User: My starting design is an 86-residue minibinder: SILADLFLLFQIFVKIIQSLIFGKEEKKLILDYYDENGTEKEVEVDPSDTEEIKEVVDKYIKDMKLSKKISDKFLSWADLFVKYYQ

Its target is an FCD domain-containing protein from Streptomycetaceae: MRATLESAAAKLAAERRTEKDLKQLDALLLRREEAWESGEAESFVTADATFHLAVVGASHNEVMTAMYADLGELLRDALRADVGAELTPGAHMDHTRLVDAIRTGDTEAAAREAASYPFQCRPGRPGIGIG

This is the structural model for those sequences.
């Protein structure tokens, strides 16, 4: 079994999240959907990265938060070099179950949902109409 | 390969933190890395021993021949870890 980048963060988030964290996660899910509907790949990648950083932030672990922030900057720098990145239906996996697990404090469900999200890029088949 | 190095180093600290928070029955953690020749190596570490964590970080940097940019990030994570969990 591979440890996922987010399983540990999701478990901690389910234990430590505040109501402010939950409001932020809900807003970022909405922004992630809006970015998907815009059809702009960079907008979606940014919105997706911001959402996952907020999940890590809900863990309230300063080490993990600092590491995720550094990783996110390096990932964005690498993605800027890839001008032709395409969105596929796999990129638009629903993250609602992860947020629900965090909201209810279900650490095992949060870890399971975080581990179950394979990132898949498939040419030519967006899951939602892209503008 | 910068992204691959970063993901591996990130996973190392994730494993250490998981061991401290959730793995109360095990005292030693086995960590894997690759030297410059691609040879897989293992190291044992007590995740509660901050001096061992720093030694493992230095060993990864030396054996994997990480760039200065990546090494500086890895060292900054190690320093933060020591401050937070000491």
């Amino acid at each position: 079994m591979r440890a996922t980048l987010e399983s540990a963060a999701a478990k901690l988030a389910a234990e430590r999240r505040t109501e402010k964290d939950l409001k932020q996660l809900d807003a970022l899910l909405l922004r992630r959907e809006e970015a998907w509907e815009s059809g702009e790949a960079e907008s979606f990648v940014t919105a997706d990265a911001t959402f996952h950083l907020a999940v890590v932030g809900a863990s309230h672990n300063e080490v993990m938060t600092a590491m995720y922030a550094d990783l996110g900057e390096l990932l964005r720098d690498a993605l800027r070099a890839d001008v032709g990145a395409e969105l596929t239906p796999g990129a638009h996996m629903d993250h609602t179950r992860l947020v629900d697990a965090i909201r209810t404090g279900d650490t095992e469900a949060a870890a399971r949902e975080a581990a179950s999200y394979p990132f898949q890029c498939r040419p030519g088949r967006p899951g939602i109409g892209i503008g | 390969s910068i992204l691959a190095d970063l993901f591996l180093l990130f996973q190392i600290f994730v494993k250490i933190i998981q061991s401290l928070i959730f793995g109360k029955e095990e005292k030693k953690l086995i960590l894997d890395y690759y030297d410059e020749n691609g040879t897989e190596k293992e190291v044992e570490v007590d995740p509660s021993d901050t001096e061992e964590i720093k030694e493992v970080v230095d060993k990864y940097i030396k054996d994997m021949k990480l760039s200065k940019k990546i090494s500086d990030k890895f060292l900054s994570w190690a320093d933060l870890f020591v401050k937070y969990y000491q």

How does the binder sit?

Model: Every structure and outcome here is a computed prediction, not a laboratory measurement. The binder's first helix lays Leu3, Leu6, Phe10, Phe13 and Ile17 along a hydrophobic target surface that includes Val63, Met67, Leu71 and Leu74. Its third helix adds polar contacts, with Lys73 and Trp77 meeting target Asp70, and Tyr85 meeting target Asn61.

User: Would lysine in place of Gln18 and proline in place of Leu80 hurt the binder's grip? The originals touch target Ala8 and Val63, respectively.

Model: Yes, predicted binding is far weaker, and no reliable pose emerges. Proline probably disrupts the third helix, though the lysine may contribute.

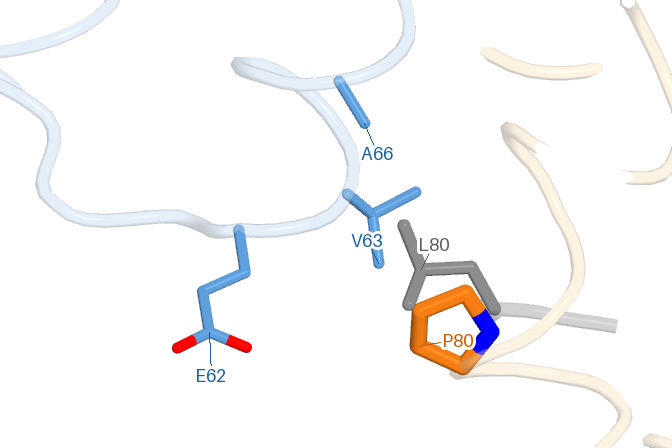
Proline in place of Leu80, overlaid on the earlier pose, with the old side chain gray, the new orange, and target Glu62, Val63 and Ala66 blue. In every panel, a dashed line is a polar contact in that particular model; the text counts only contacts that most of the models share.

User: Imagine serine in place of Phe7, which has no steady contact, and valine in place of Ile21, which touches target Leu12. How does affinity compare?

Model: Predicted affinity is roughly unchanged. Ser7 meets target Met1, and Val21 still reaches Leu12, so a smaller hydrophobic residue seems adequate there. The starting design remains the template, the best so far, on which edits are made.

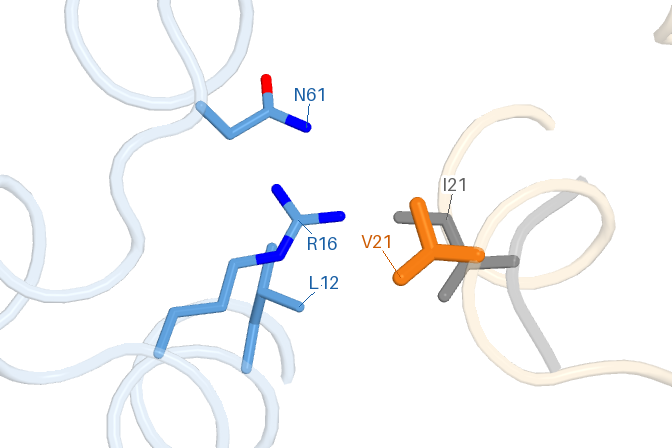
Valine in place of Ile21, with target Leu12, Arg16 and Asn61.

User: Does the hold change with serine in place of Leu3, alanine in place of Leu6 and valine in place of Ile17?

Model: Leu3 touches target Leu75 and Ala78, Leu6 touches Leu71 and Leu74, and Ile17 touches Val63 and Met64. The variant is predicted to lose hold, and its placement is uncertain. Shrinking all three probably buries too little hydrophobic surface.

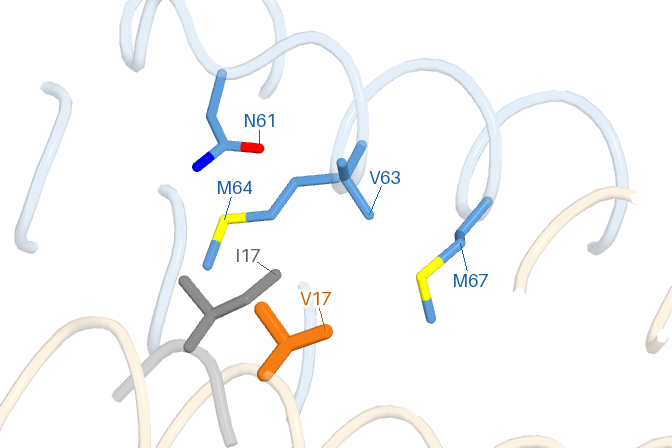
Valine in place of Ile17, with target Val63, Met64 and Met67.

User: Do glutamate in place of Val14 and leucine in place of Gln18 sacrifice binding strength? Val14 grazes target Thr4 and Leu5, while Gln18 touches Ala8.

Model: No, predicted strength improves, and this becomes the template. The pose shifts: Glu14 packs against target Thr4 and Leu5 and hydrogen-bonds to the Leu5 backbone, while Leu18 meets Ala3 and Thr4. The pair may anchor the start of that target helix, where backbone groups often lack partners.

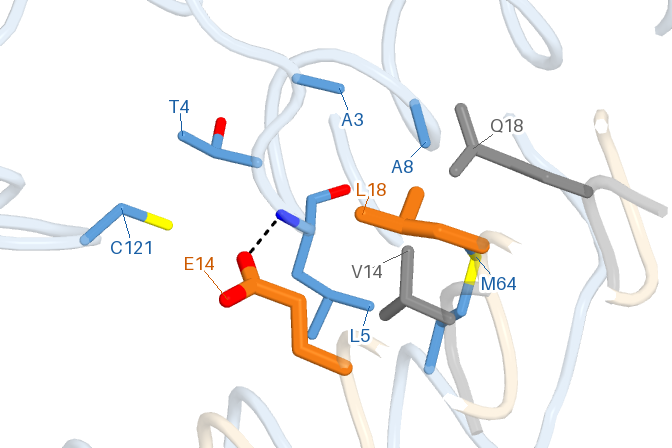
Glutamate in place of Val14 and leucine in place of Gln18, with target Ala3, Thr4, Leu5 and Ala8.

User: Is leucine in place of Ile17, now against target Val63, Met64 and Met67, an improvement or a regression?

Model: A predicted improvement, and it is carried forward. Leu17 keeps those partners and adds target Leu5. Branching farther from the backbone probably fits this hydrophobic patch better.

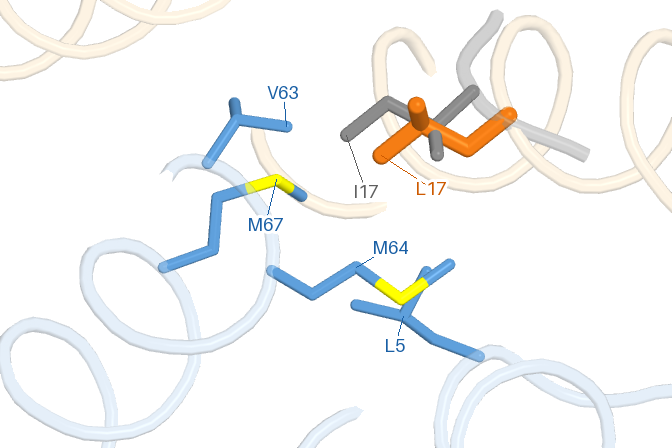
Leucine in place of Ile17, with target Leu5, Val63, Met64 and Met67.

User: Would isoleucine in place of Leu6 and arginine in place of Lys69 hurt the grip? Leu6 rests on target Leu71 and Leu74, and Lys69 just brushes Leu74.

Model: Yes, binding is expected to weaken. Arg69 touches target Leu74 and forms a salt bridge with Asp77, but Ile6 loses Leu71, and binder Leu17 and Ile21 shed contacts too. The lost packing may outweigh the bridge.

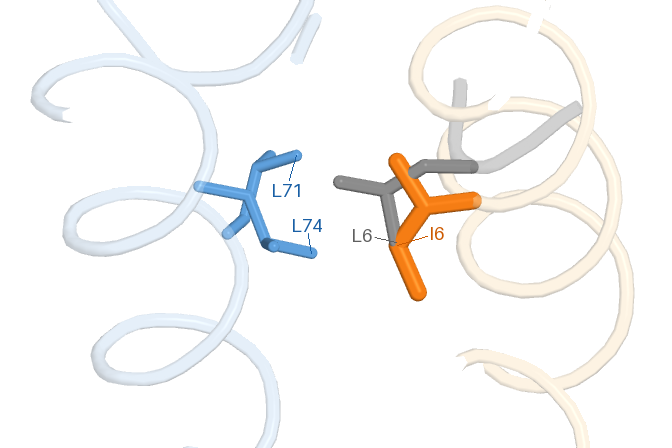
Isoleucine in place of Leu6, with target Leu71 and Leu74.

User: Imagine arginine in place of Lys69 again, now with asparagine in place of Gln86, a loop residue without steady contact. How does affinity compare?

Model: Predicted affinity is far lower. Arg69 bridges to target Asp77, Asn86 finds no partner, and binder Leu17, Leu18 and Ile21 lose some packing. The contacts do not readily explain so large a drop.

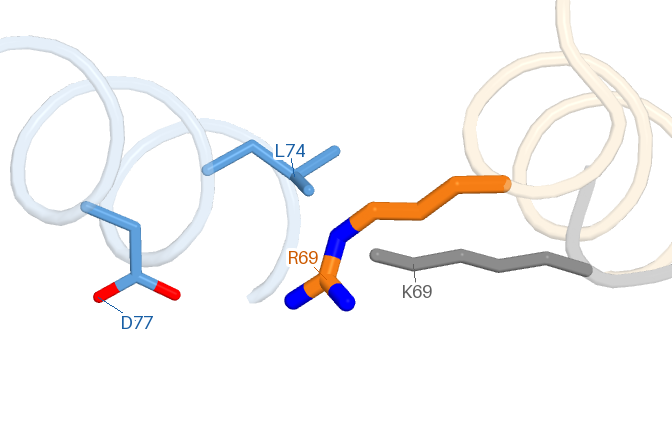
Arginine in place of Lys69, with target Leu74 and Asp77.

User: With alanine in place of Ile21 and lysine in place of Tyr84, does the binder hold differently?

Model: Ile21 touches target Ala8, Leu12 and Met64, while Tyr84 touches target Asn61 and hydrogen-bonds to Arg16 and the His60 backbone. The modelled hold is far weaker. Ala21 has no steady contact, and Lys84 trades the hydrogen bonds for a salt bridge with target Glu62 and packing against Val63. Alanine may be too short, though this round cannot separate the edits.

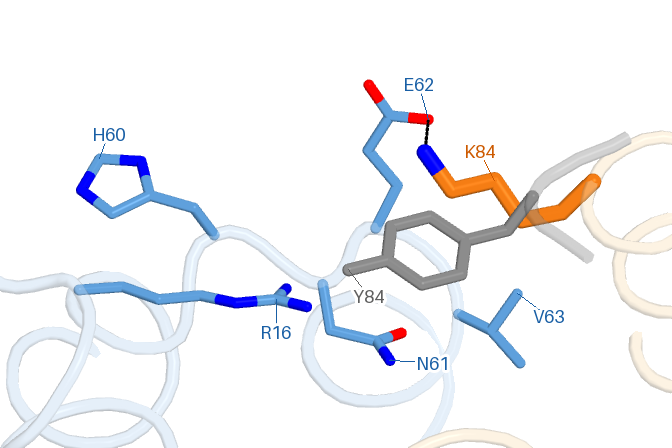
Lysine in place of Tyr84, with target Arg16, His60, Glu62 and Val63.

User: Is isoleucine in place of Leu6 plus lysine in place of Tyr84 an improvement or a regression? Both originals still have the contacts described.

Model: A predicted improvement, and both join the template. Ile6 touches target Leu74, while Lys84 lies along Asn61, Glu62 and Val63, bridging to Glu62. Binder Leu3 and Leu18 gain packing as Leu17 and Ile21 lose some. Each edit also appears in a losing round, so the accompanying changes seem to matter.

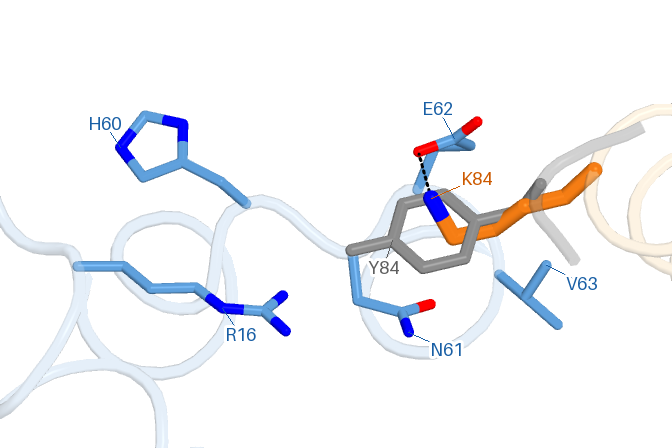
Lysine in place of Tyr84, with target Asn61, Glu62 and Val63.

User: Would tyrosine in place of Phe13, proline in place of Glu14 and serine in place of Lys69 hurt the grip?

Model: Phe13 touches target Met67, Glu14 holds Thr4 and Leu5 and bridges to Arg2, and Lys69 now touches Leu74 and bridges to Asp77. Predicted binding weakens sharply, leaving no dependable pose. Proline could distort the first helix and remove its hydrogen bond to the target, but all three edits may contribute.

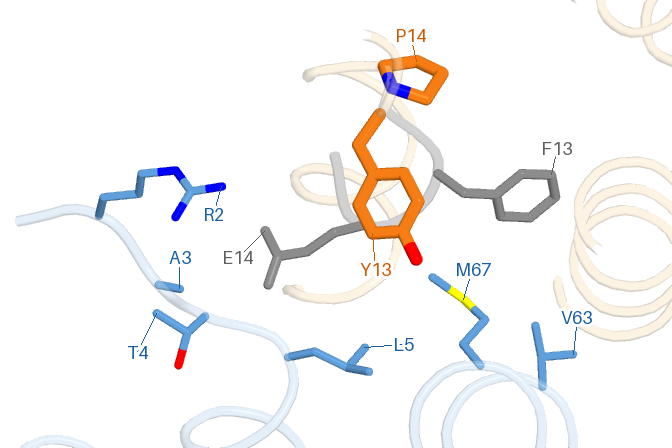
Proline in place of Glu14 and tyrosine in place of Phe13, overlaid on the earlier pose, with target Arg2, Thr4, Leu5 and Met67.

User: Imagine glutamine in place of that same Glu14, asparagine in place of Asp46 and leucine in place of Phe81. Asp46 has no steady contact, and Phe81 skims target Val63. How does affinity compare?

Model: Computed affinity is comparable, so the template stays. Asn46 and Leu81 add no contacts. Gln14 keeps the packing and backbone hydrogen bond without the bridge to target Arg2, suggesting the charge is dispensable.

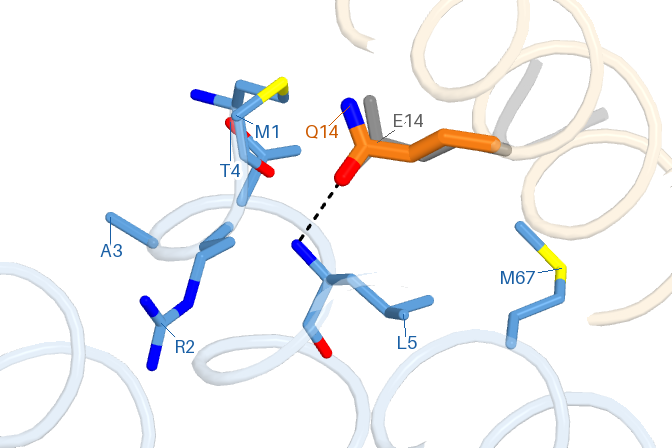
Glutamine in place of Glu14, with target Arg2, Thr4 and Leu5.

User: Does the hold change with methionine in place of Ile2, arginine in place of Lys69 and lysine in place of Ser76?

Model: Ile2 and Ser76 only graze target Ala78 and Asp70, respectively, while Lys69 meets Leu74 and Asp77. The predicted hold is better, and all three enter the template. Met2 packs against target Ala78, Arg69 bridges to Glu73 and Asp77, and Lys76 bridges to Asp70. Matching this acidic stretch probably helps, though arginine's earlier losing rounds caution against crediting it alone.

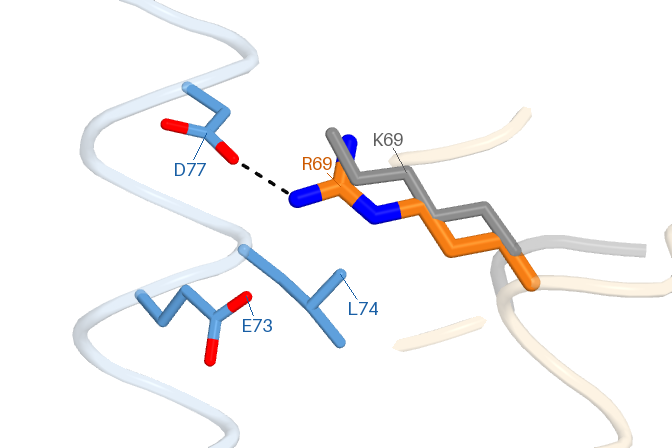
Arginine in place of Lys69, with target Glu73, Leu74 and Asp77.

User: Do glutamate in place of Gln11 and phenylalanine in place of Ile12 sacrifice strength? Neither original steadily touches the target.

Model: No, predicted strength is preserved, and the template stays. Contacts shuffle elsewhere, but neither new side chain engages the target, which probably explains the tie.

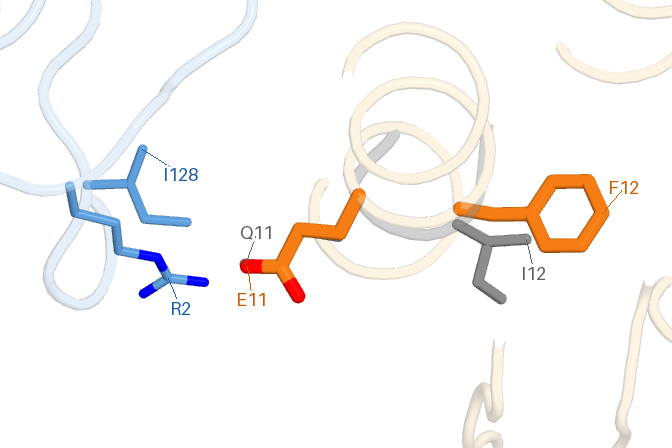
Glutamate in place of Gln11 and phenylalanine in place of Ile12, with target Arg2 and Ile128.

User: Is aspartate in place of Leu17 with arginine in place of Lys84 an improvement or a regression? Leu17 touches target Val63 and Met64, and Lys84 spans Asn61 to Val63.

Model: A large predicted regression, without a trustworthy pose. Pushing aspartate's charge into a hydrophobic patch is a likely cause, although arginine is not tested separately.

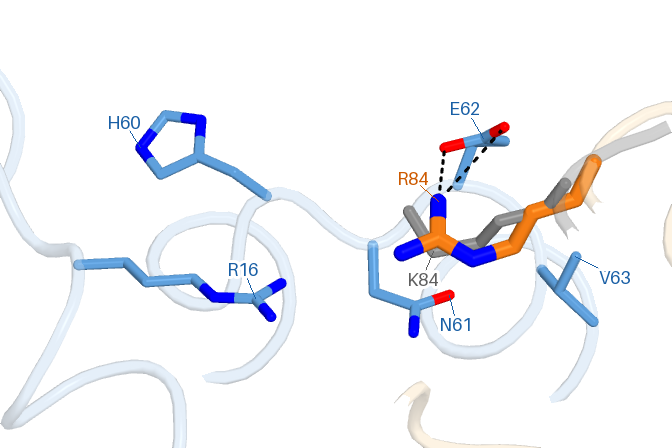
Arginine in place of Lys84, with target Asn61, Glu62 and Val63.

User: Would glutamine in place of Leu3 and leucine in place of Lys84 hurt the grip? Leu3 touches target Ala78, and Lys84 bridges to Glu62.

Model: Yes, modelled binding weakens. Gln3 meets target Leu75 instead, while Leu84 loses the bridge and hardly reaches the target. Each edit plausibly mismatches its surroundings, one hydrophobic and the other charged.

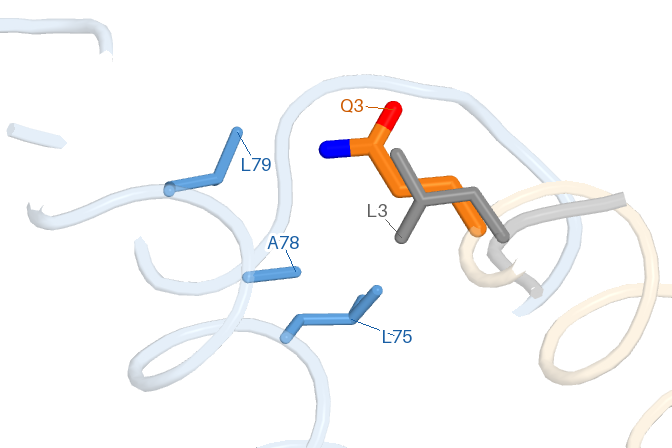
Glutamine in place of Leu3, with target Leu75, Ala78 and Leu79.

User: Imagine only glutamate in place of Gln11, which lacks a steady partner. How does affinity compare?

Model: Expected affinity is about the same, so the edit is not kept. Glu11 also makes no lasting contact, suggesting this position contributes little.

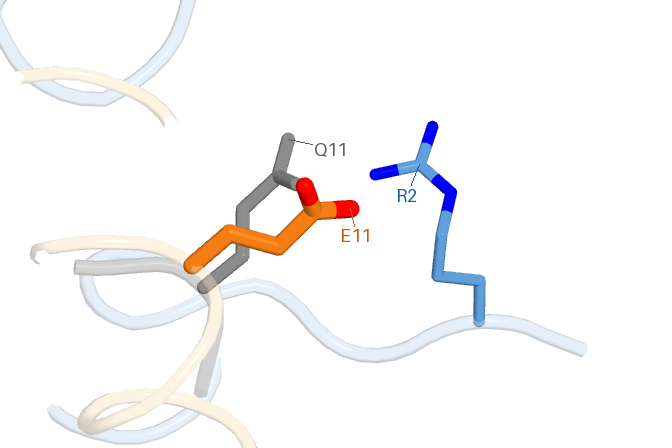
Glutamate in place of Gln11, with target Arg2.

User: Which design is best overall?

Model: The current template has a confidently modelled interface and is predicted to bind far better than the start: SMLADIFLLFQIFEKILLSLIFGKEEKKLILDYYDENGTEKEVEVDPSDTEEIKEVVDKYIKDMKLSKRISDKFLKWADLFVKKYQ

It carries Met2, Ile6, Glu14, Leu17, Leu18, Arg69, Lys76 and Lys84.

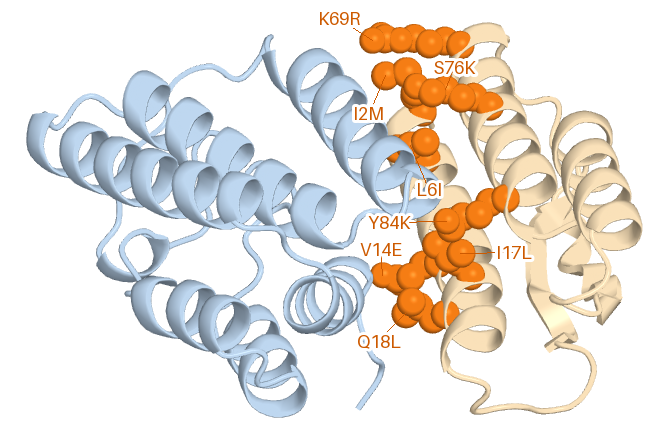
The final complex, with the target pale blue, the binder pale orange and side chains that differ from the start as orange spheres.

User: What does this target want from a binder?

Model: The predictions favor a hydrophobic face on the first helix. Binder positions 2, 3, 6 and 7 cover the target from Leu71 to Ala78, Phe10 and Phe13 meet target Met67, and Leu18 and Phe22 meet target Ala8. Leucine at 17, against target Val63 and Met64, is the only gain traced to a single edit. Position 14 suits glutamate or glutamine, hydrogen-bonded to the target's Leu5 backbone.

On the third helix, they favor positive side chains at 69, 73 and 76 facing target Asp70, Glu73 and Asp77, and lysine at 84 facing target Glu62. Binder Trp77 and Tyr85 supply hydrogen bonds. Judging from combined edits, they disfavor proline in these helices, charge at 17, sharply shortened hydrophobic side chains at the interface, and salt bridges gained at the expense of packing.